# Shaping a minibinder against a STAS domain protein

The target is a STAS domain-containing protein from the bacterial family Intrasporangiaceae. Its modelled binding site is mostly helical, with a few loop residues, and mixes hydrophobic side chains with small polar ones and arginines.

Target sequence: MTAIDESATYARSTTLREASLTQDLLGLRSTVADVLLSHAGRVVVDVSDLDRPSSSAVAALLWAKRSCARAGVEFEVRGARTSNRDVLRRCGLRLGDGGRQ

The starting design, a 70-residue minibinder: MLSKKNRKKLKKILKKMKKKYPEMTDEIIEMILNDESLRKSFLKATIIYKDGIEDEEDLEDILEVLEELQ

Modelled complex:
């Protein structure tokens, strides 16, 4: 179908920041849509700036997880603060191990 | 398996959340209404964080929906 990105691992990442959360969540939808159209790469969402995710943030993350799973695209959440990791994992979100400290 | 009554209660709550959170789009609302696993995860997180719930009546409705999902 597409000729160029099937052989390359490409991570599209976006960051959810407390001060601009509404815009960042809309950006997440755009990022996921772009990756799903290409069927290449994976989606990584950095939530290290979130003290506690709003209900809309959780809904958007779950939407992204489901959308990526349907298309066989890898999806992970990175940087979750310790206080949030248990809840997010119980929501079925895959929490990455990379680089967070 | 969400009853028709509880589906309406949940849809009402999600529409109220959409007014507060523009990123809670109709597509996301339909996904929550139609996917039992995602719906359960969302409602549990909503109760734990107690965010997006505007009044105690909505909290009571969410709890009722969760009881049915068990």
């Amino acid at each position: 179908m597409t000729a160029i990105d099937e052989s390359a691992t490409y991570a599209r990442s976006t960051t959810l920041r407390e001060a601009s959360l509404t815009q960042d969540l809309l950006g997440l939808r755009s990022t996921v849509a772009d990756v799903l159209l290409s069927h290449a790469g994976r989606v990584v969402v950095d939530v290290s700036d979130l003290d506690r995710p709003s209900s809309s943030a959780v809904a958007a993350l779950l939407w992204a997880k489901r959308s990526c799973a349907r298309a066989g695209v890898e999806f992970e959440v990175r940087g979750a603060r310790t206080s949030n990791r248990d809840v997010l994992r119980r929501c079925g979100l895959r929490l990455g191990d990379g680089g967070r400290q | 398996m969400l009853s028709k009554k509880n589906r309406k209660k949940l849809k009402k709550i999600l529409k109220k959340m959409k007014k507060k959170y523009p990123e809670m789009t109709d597509e996301i609302i339909e996904m929550i209404l139609n996917d039992e696993s995602l719906r359960k995860s969302f409602l549990k997180a909503t109760i734990i964080y107690k965010d997006g719930i505007e009044d105690e009546e909505d909290l009571e409705d969410i709890l009722e929906v969760l009881e049915e999902l068990q």

All structures and binding effects here are computed, not measured. Each variant is made from the baseline, the best design so far, and compared with it.

## The binder's middle helices and nearby loops

What do I28E in the binder's second helix and S41I in its third do together?

Predicted affinity falls. One change replaces a hydrophobic side chain with a charge, and the other replaces a small hydroxyl with hydrophobic bulk. Neither the start nor this variant can be placed reliably on the target, so contacts offer no explanation, and neither change can be singled out.

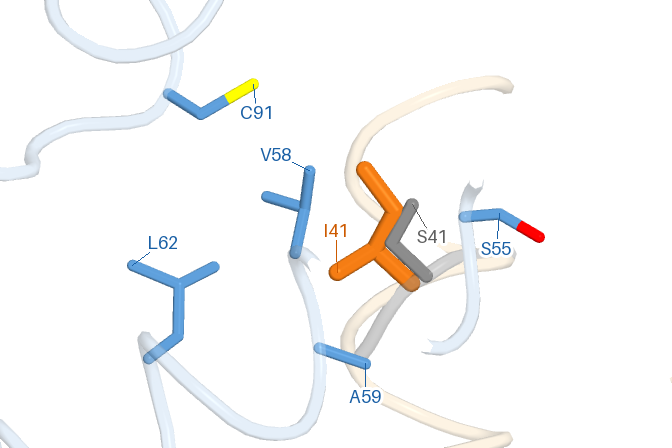
S41I near target Ser55, Val58, Ala59, Leu62 and Cys91, with the old binder laid onto the new pose, the old side chain gray, the new one orange and target residues blue. Each close-up shows one of several predicted models, with close polar atoms joined by dashes; the text follows the consensus of the predictions, so the two can differ.

How does I28V fare when paired with L38R in the third helix?

The pair ranks lower. Valine trims one hydrophobic side chain, while arginine makes another position positively charged. The binding geometry is still uncertain, leaving the cause open.

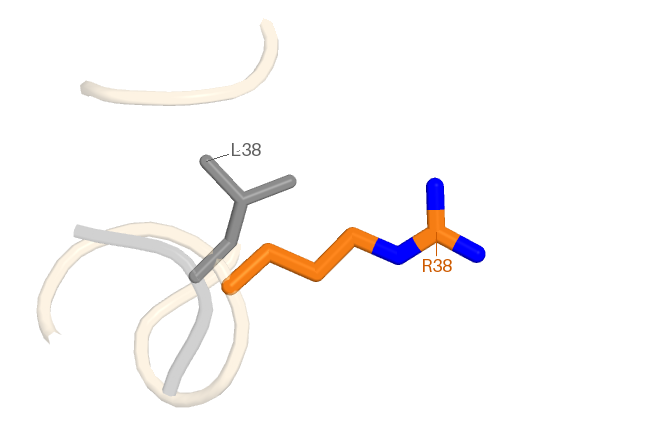
L38R, with the old binder laid onto the new pose and no target residue near enough to draw.

What follows from I32K in the second helix?

The calculation disfavors it. Lysine may be a poor substitute in the hydrophobic packing that isoleucine usually provides, but there is no dependable pose to confirm this.

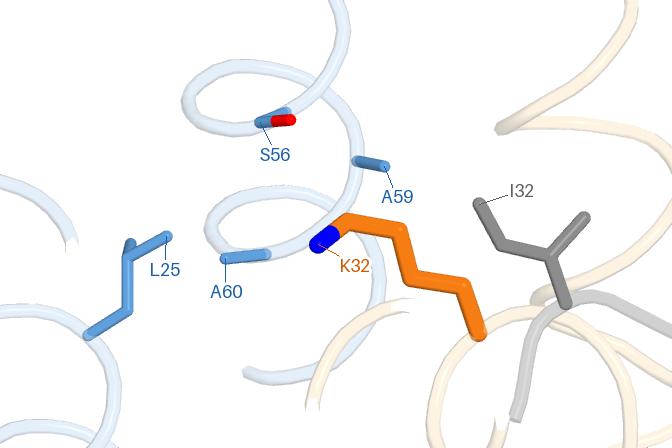
I32K near target Leu25, Ser56, Ala59 and Ala60, with the old binder laid onto the new pose.

How does Y21W, in the loop before the second helix, compare with the baseline?

It is a predicted loss. Tryptophan keeps the position aromatic but enlarges the ring and removes the hydroxyl. With the complex unresolved, it is unclear which difference matters.

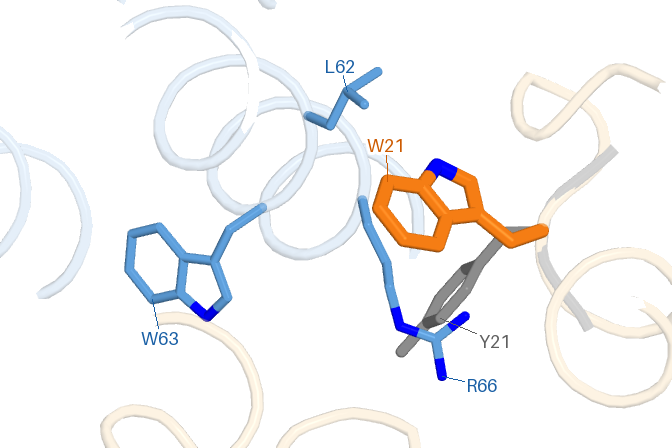
Y21W near target Leu62, Trp63 and Arg66, with the old binder laid onto the new pose.

What about D35S, in the loop between the second and third helices?

This change is predicted to weaken binding. It removes a negative charge, which could matter against a site bearing several arginines, although neither design is docked convincingly.

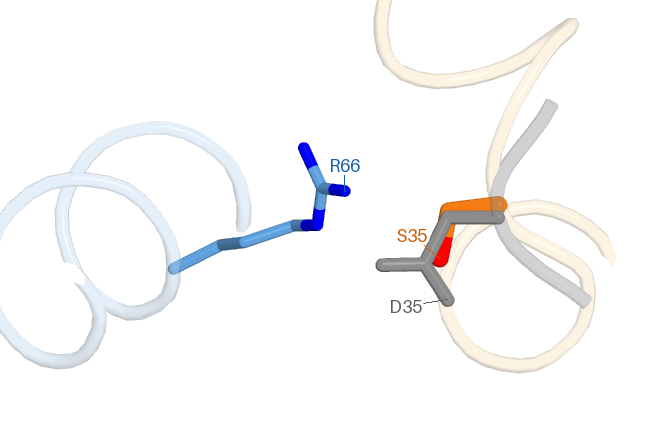
D35S with target Arg66.

Where does I28Y, in the second helix, rank?

It ranks below the baseline. A large aromatic ring replaces a branched aliphatic chain, and again no trustworthy contacts explain the result. The starting design remains the baseline.

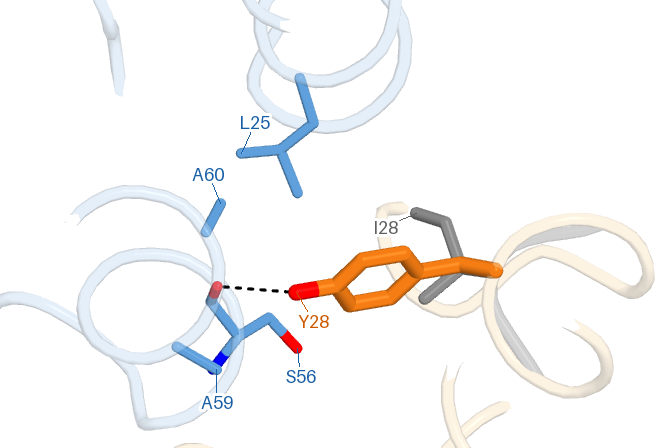
I28Y near target Leu25, Ser56, Ala59 and Ala60, with the old binder laid onto the new pose.

What happens with S37D in the third helix and D55N in the loop after it?

Predicted affinity rises, and both changes are carried forward. The binder now takes a well-defined position on the target, yet neither its Asp37 nor its Asn55 makes a lasting contact there. The effect may be indirect: aspartate near the start of a helix can stabilize it, and together the changes relocate a negative charge. Their separate contributions are unknown.

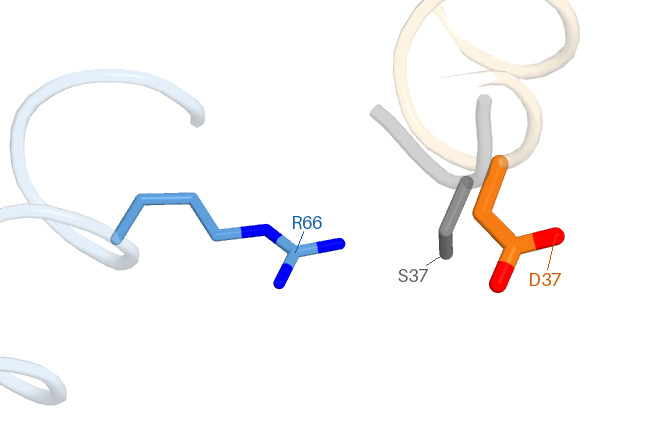
S37D with target Arg66.

## Around the target's serines and hydrophobic patch

What is the effect of E23N, in the loop before the binder's second helix?

Predicted affinity falls sharply. In the baseline, binder Glu23 hydrogen-bonds to target Thr22 and Ser56 and rests against both, as well as Leu25. With asparagine, the binder no longer has a reliable placement. The shorter, neutral side chain probably cannot bridge the two target helices as glutamate does.

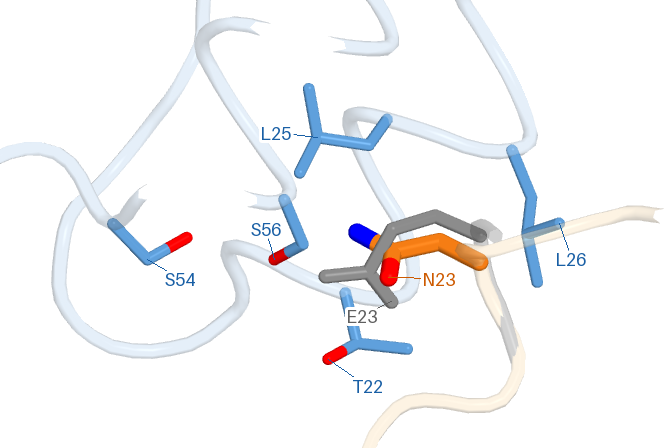
E23N near target Thr22, Leu25, Leu26, Ser54 and Ser56, with the variant laid onto the earlier design's pose.

How does the calculation treat Y49M in the third helix?

It strongly disfavors the change. Binder Tyr49 lies against target Arg52, Pro53, Ser54 and Val87, and hydrogen-bonds to Arg52, through a backbone group, and to Asn84. Methionine has neither the broad ring nor the hydroxyl, and the pose becomes uncertain. A flexible hydrophobic chain appears insufficient for this surface.

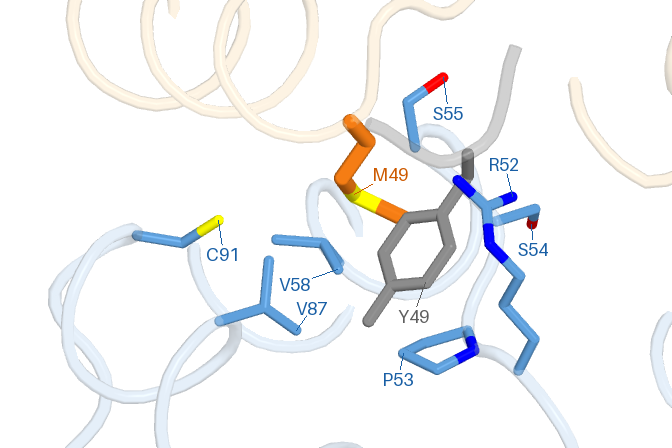
Y49M with target residues including Arg52, Pro53, Ser54 and Val87.

What does S41N, also in the third helix, do?

It brings a large predicted gain and joins the baseline. Binder Ser41 touches only target Cys91, whereas Asn41 reaches Leu62 too. Elsewhere, binder Thr46 now meets target Ser55, while binder Met31 leaves target Leu62 and binder Asp51 leaves target Ser54.

The somewhat longer side chain may fill a gap and let the helix settle differently. Isoleucine at this position came only alongside I28E, so that variant does not establish whether polarity is required.

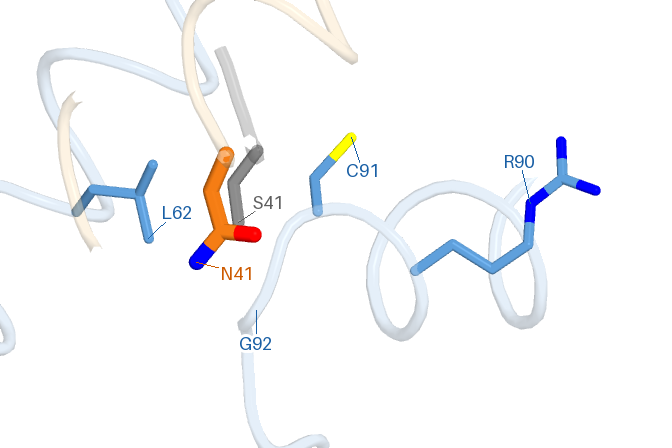
S41N with target Leu62, Arg90, Cys91 and Gly92.

What results from combining I28K in the second helix with D51F in the loop after the third?

The variant ranks far lower and loses its defined pose. Binder Ile28 normally nestles against target Ala59, Ala60 and Trp63, a nonpolar surface likely to suit lysine's charge poorly. Binder Asp51 hydrogen-bonds to both the backbone and the side chain of target Ser55, which a phenylalanine ring cannot do. Either change, or both, could be responsible.

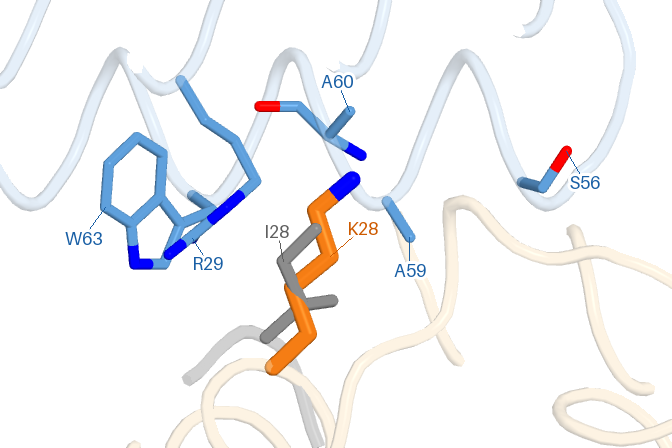
I28K near target Arg29, Ser56, Ala59, Ala60 and Trp63, with the variant laid onto the earlier design's pose.

How does the loop change E23N fare now that the binder carries Asn41?

It is again a large predicted loss. This time the complex is clear enough to inspect: binder Asn23 still touches target Leu25 and hydrogen-bonds to the backbone of Ser56. Gone are glutamate's bonds to the Thr22 and Ser56 side chains, which supports the inference that its reach, and perhaps its charge, matter.

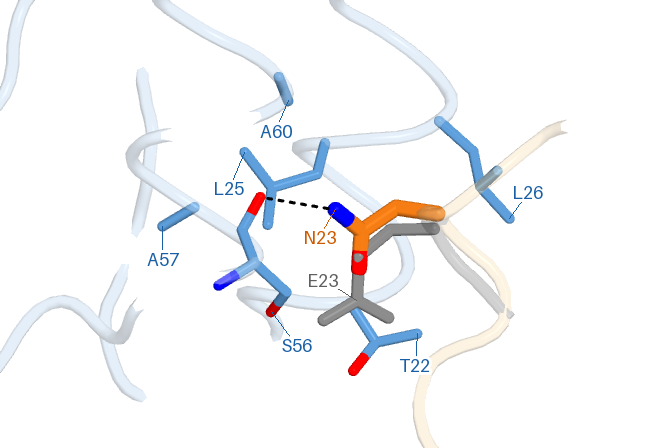
E23N with target residues including Thr22, Leu25 and Ser56.

## The binder's fourth helix

What does the charge reversal E67K do in this helix?

It is predicted to weaken binding. Neither glutamate nor lysine here holds a persistent contact with the target, and binder Asn41 even gains a hydrogen bond to the backbone of target Cys91. The contacts therefore do not explain the outcome. Added positive charge might be unfavorable at a distance, given the target's arginines.

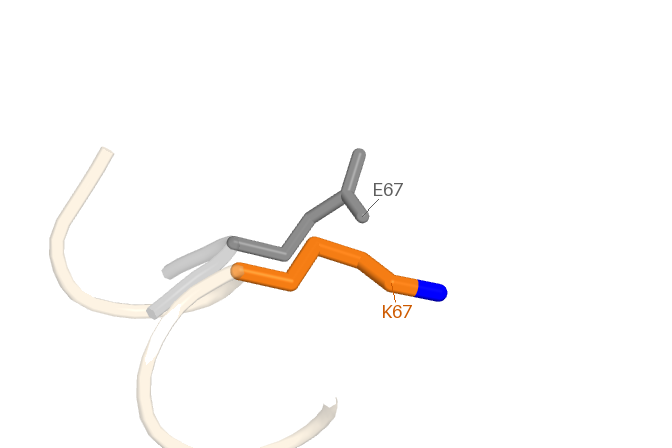
E67K, with no target residue near enough to draw.

## The second helix and the ends of the interface

How do I32W in the second helix and D51H in the loop after the third perform together?

Predicted affinity drops steeply, and the binder's placement becomes unreliable. Binder Ile32 only grazes target Ala59, and there may be too little room for tryptophan. Histidine, meanwhile, may not reproduce the hydrogen bonds from binder Asp51 to target Ser55. Both variants that replace Asp51 rank far lower, but each carries a second change, so its importance remains an inference.

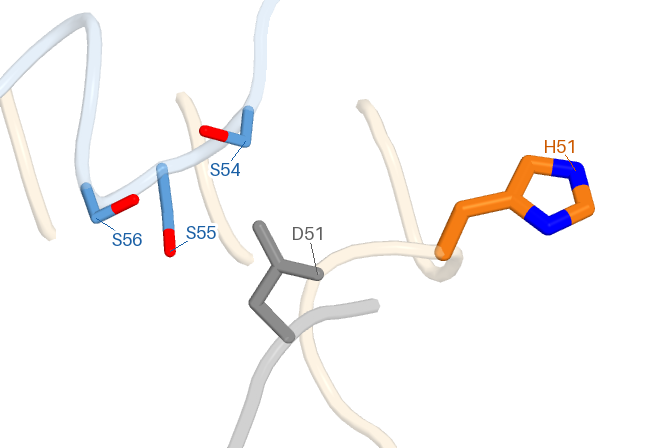
D51H near target Ser54, Ser55 and Ser56, with the variant laid onto the earlier design's pose.

What comes of M31A in the second helix?

The calculation favors it, and it is kept. Binder Met31 leans on target Trp63 and Arg66, while Ala31 retains only the Arg66 contact. Lost contact does not by itself explain a predicted gain. Alanine may relieve crowding beside these bulky residues, or steady the helix while leaving no flexible side chain to immobilize.

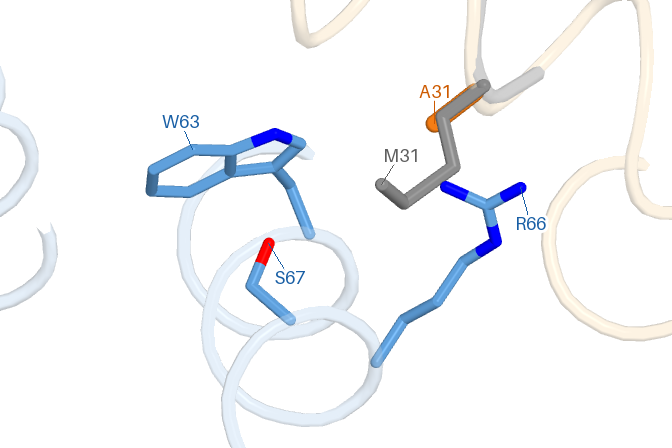
M31A with target Trp63, Arg66 and Ser67.

Where does the combination of loop change E23N and third-helix change Y49M rank?

It ranks far below the baseline. Binder Asn23 again trades the bonds to the side chains of target Thr22 and Ser56 for one to the Ser56 backbone. Binder Met49 keeps target Pro53 and Ser54 and adds Val58, but gives up tyrosine's contacts with Arg52 and Val87. A new contact between binder Ala45 and target Cys91 evidently does not compensate.

Each change alone is strongly disfavored on an earlier baseline, so both probably contribute. Tyr49 shows no hydrogen bonds to the target in this baseline, suggesting that its value lies at least partly in the ring's packing.

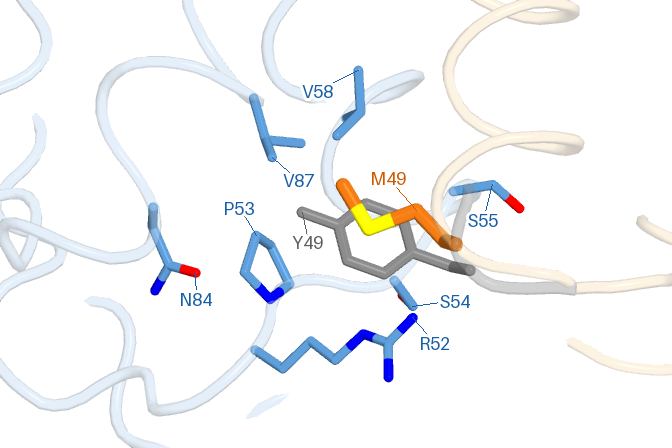
Y49M with target residues including Arg52, Pro53, Ser54, Val58 and Val87.

## The whole interface

The best design carries M31A, S37D, S41N and D55N. It ranks far higher than the start, and its interface is predicted with confidence.

Its sequence: MLSKKNRKKLKKILKKMKKKYPEMTDEIIEAILNDEDLRKNFLKATIIYKDGIENEEDLEDILEVLEELQ

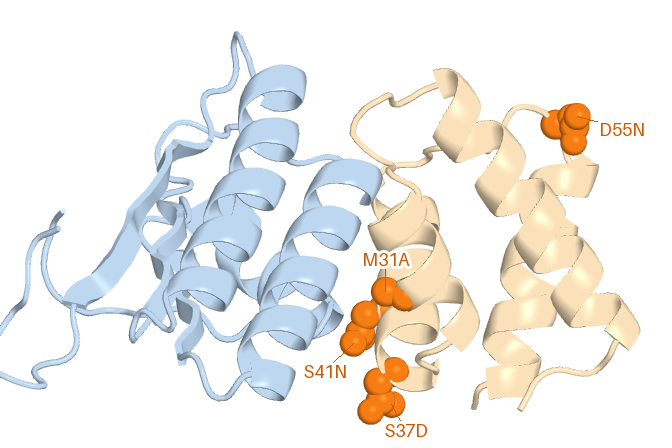
The whole final complex, with the target pale blue, the binder pale orange and side chains that differ from the start as orange spheres.

The predictions favor a hydrophobic center. Binder Ile28 covers target Ala59, Ala60 and Trp63, while binder Leu38, Phe42, Ala45 and Ile48 meet target Leu62, Ala59, Val58 and Val87, respectively. Of these binder residues, the last three are untested by substitution. Beside them, single changes support a small alanine at binder position 31 and an asparagine at 41 that spans target Leu62 and Cys91. At position 49, tyrosine's ring is favored against the target's Arg52 to Ser54 loop.

Around this center, the modelled interface uses acidic side chains. Binder Glu23, bridging target Thr22 and Ser56, has the clearest support. Binder Asp51 hydrogen-bonds to target Ser55, and binder Glu27 and Asp35 form salt bridges with target Arg29 and Arg66, respectively. Binder Asp37 and Asn55 are favored as a pair despite having no stable target contact.

The predictions argue against asparagine at binder position 23, methionine at 49, serine at 35, tryptophan at 21, tyrosine at 28, and lysine at 32 or 67. Less certainly, because the evidence comes from paired changes, they also discourage putting a charge at 28 or replacing Asp51 with a ring-bearing side chain.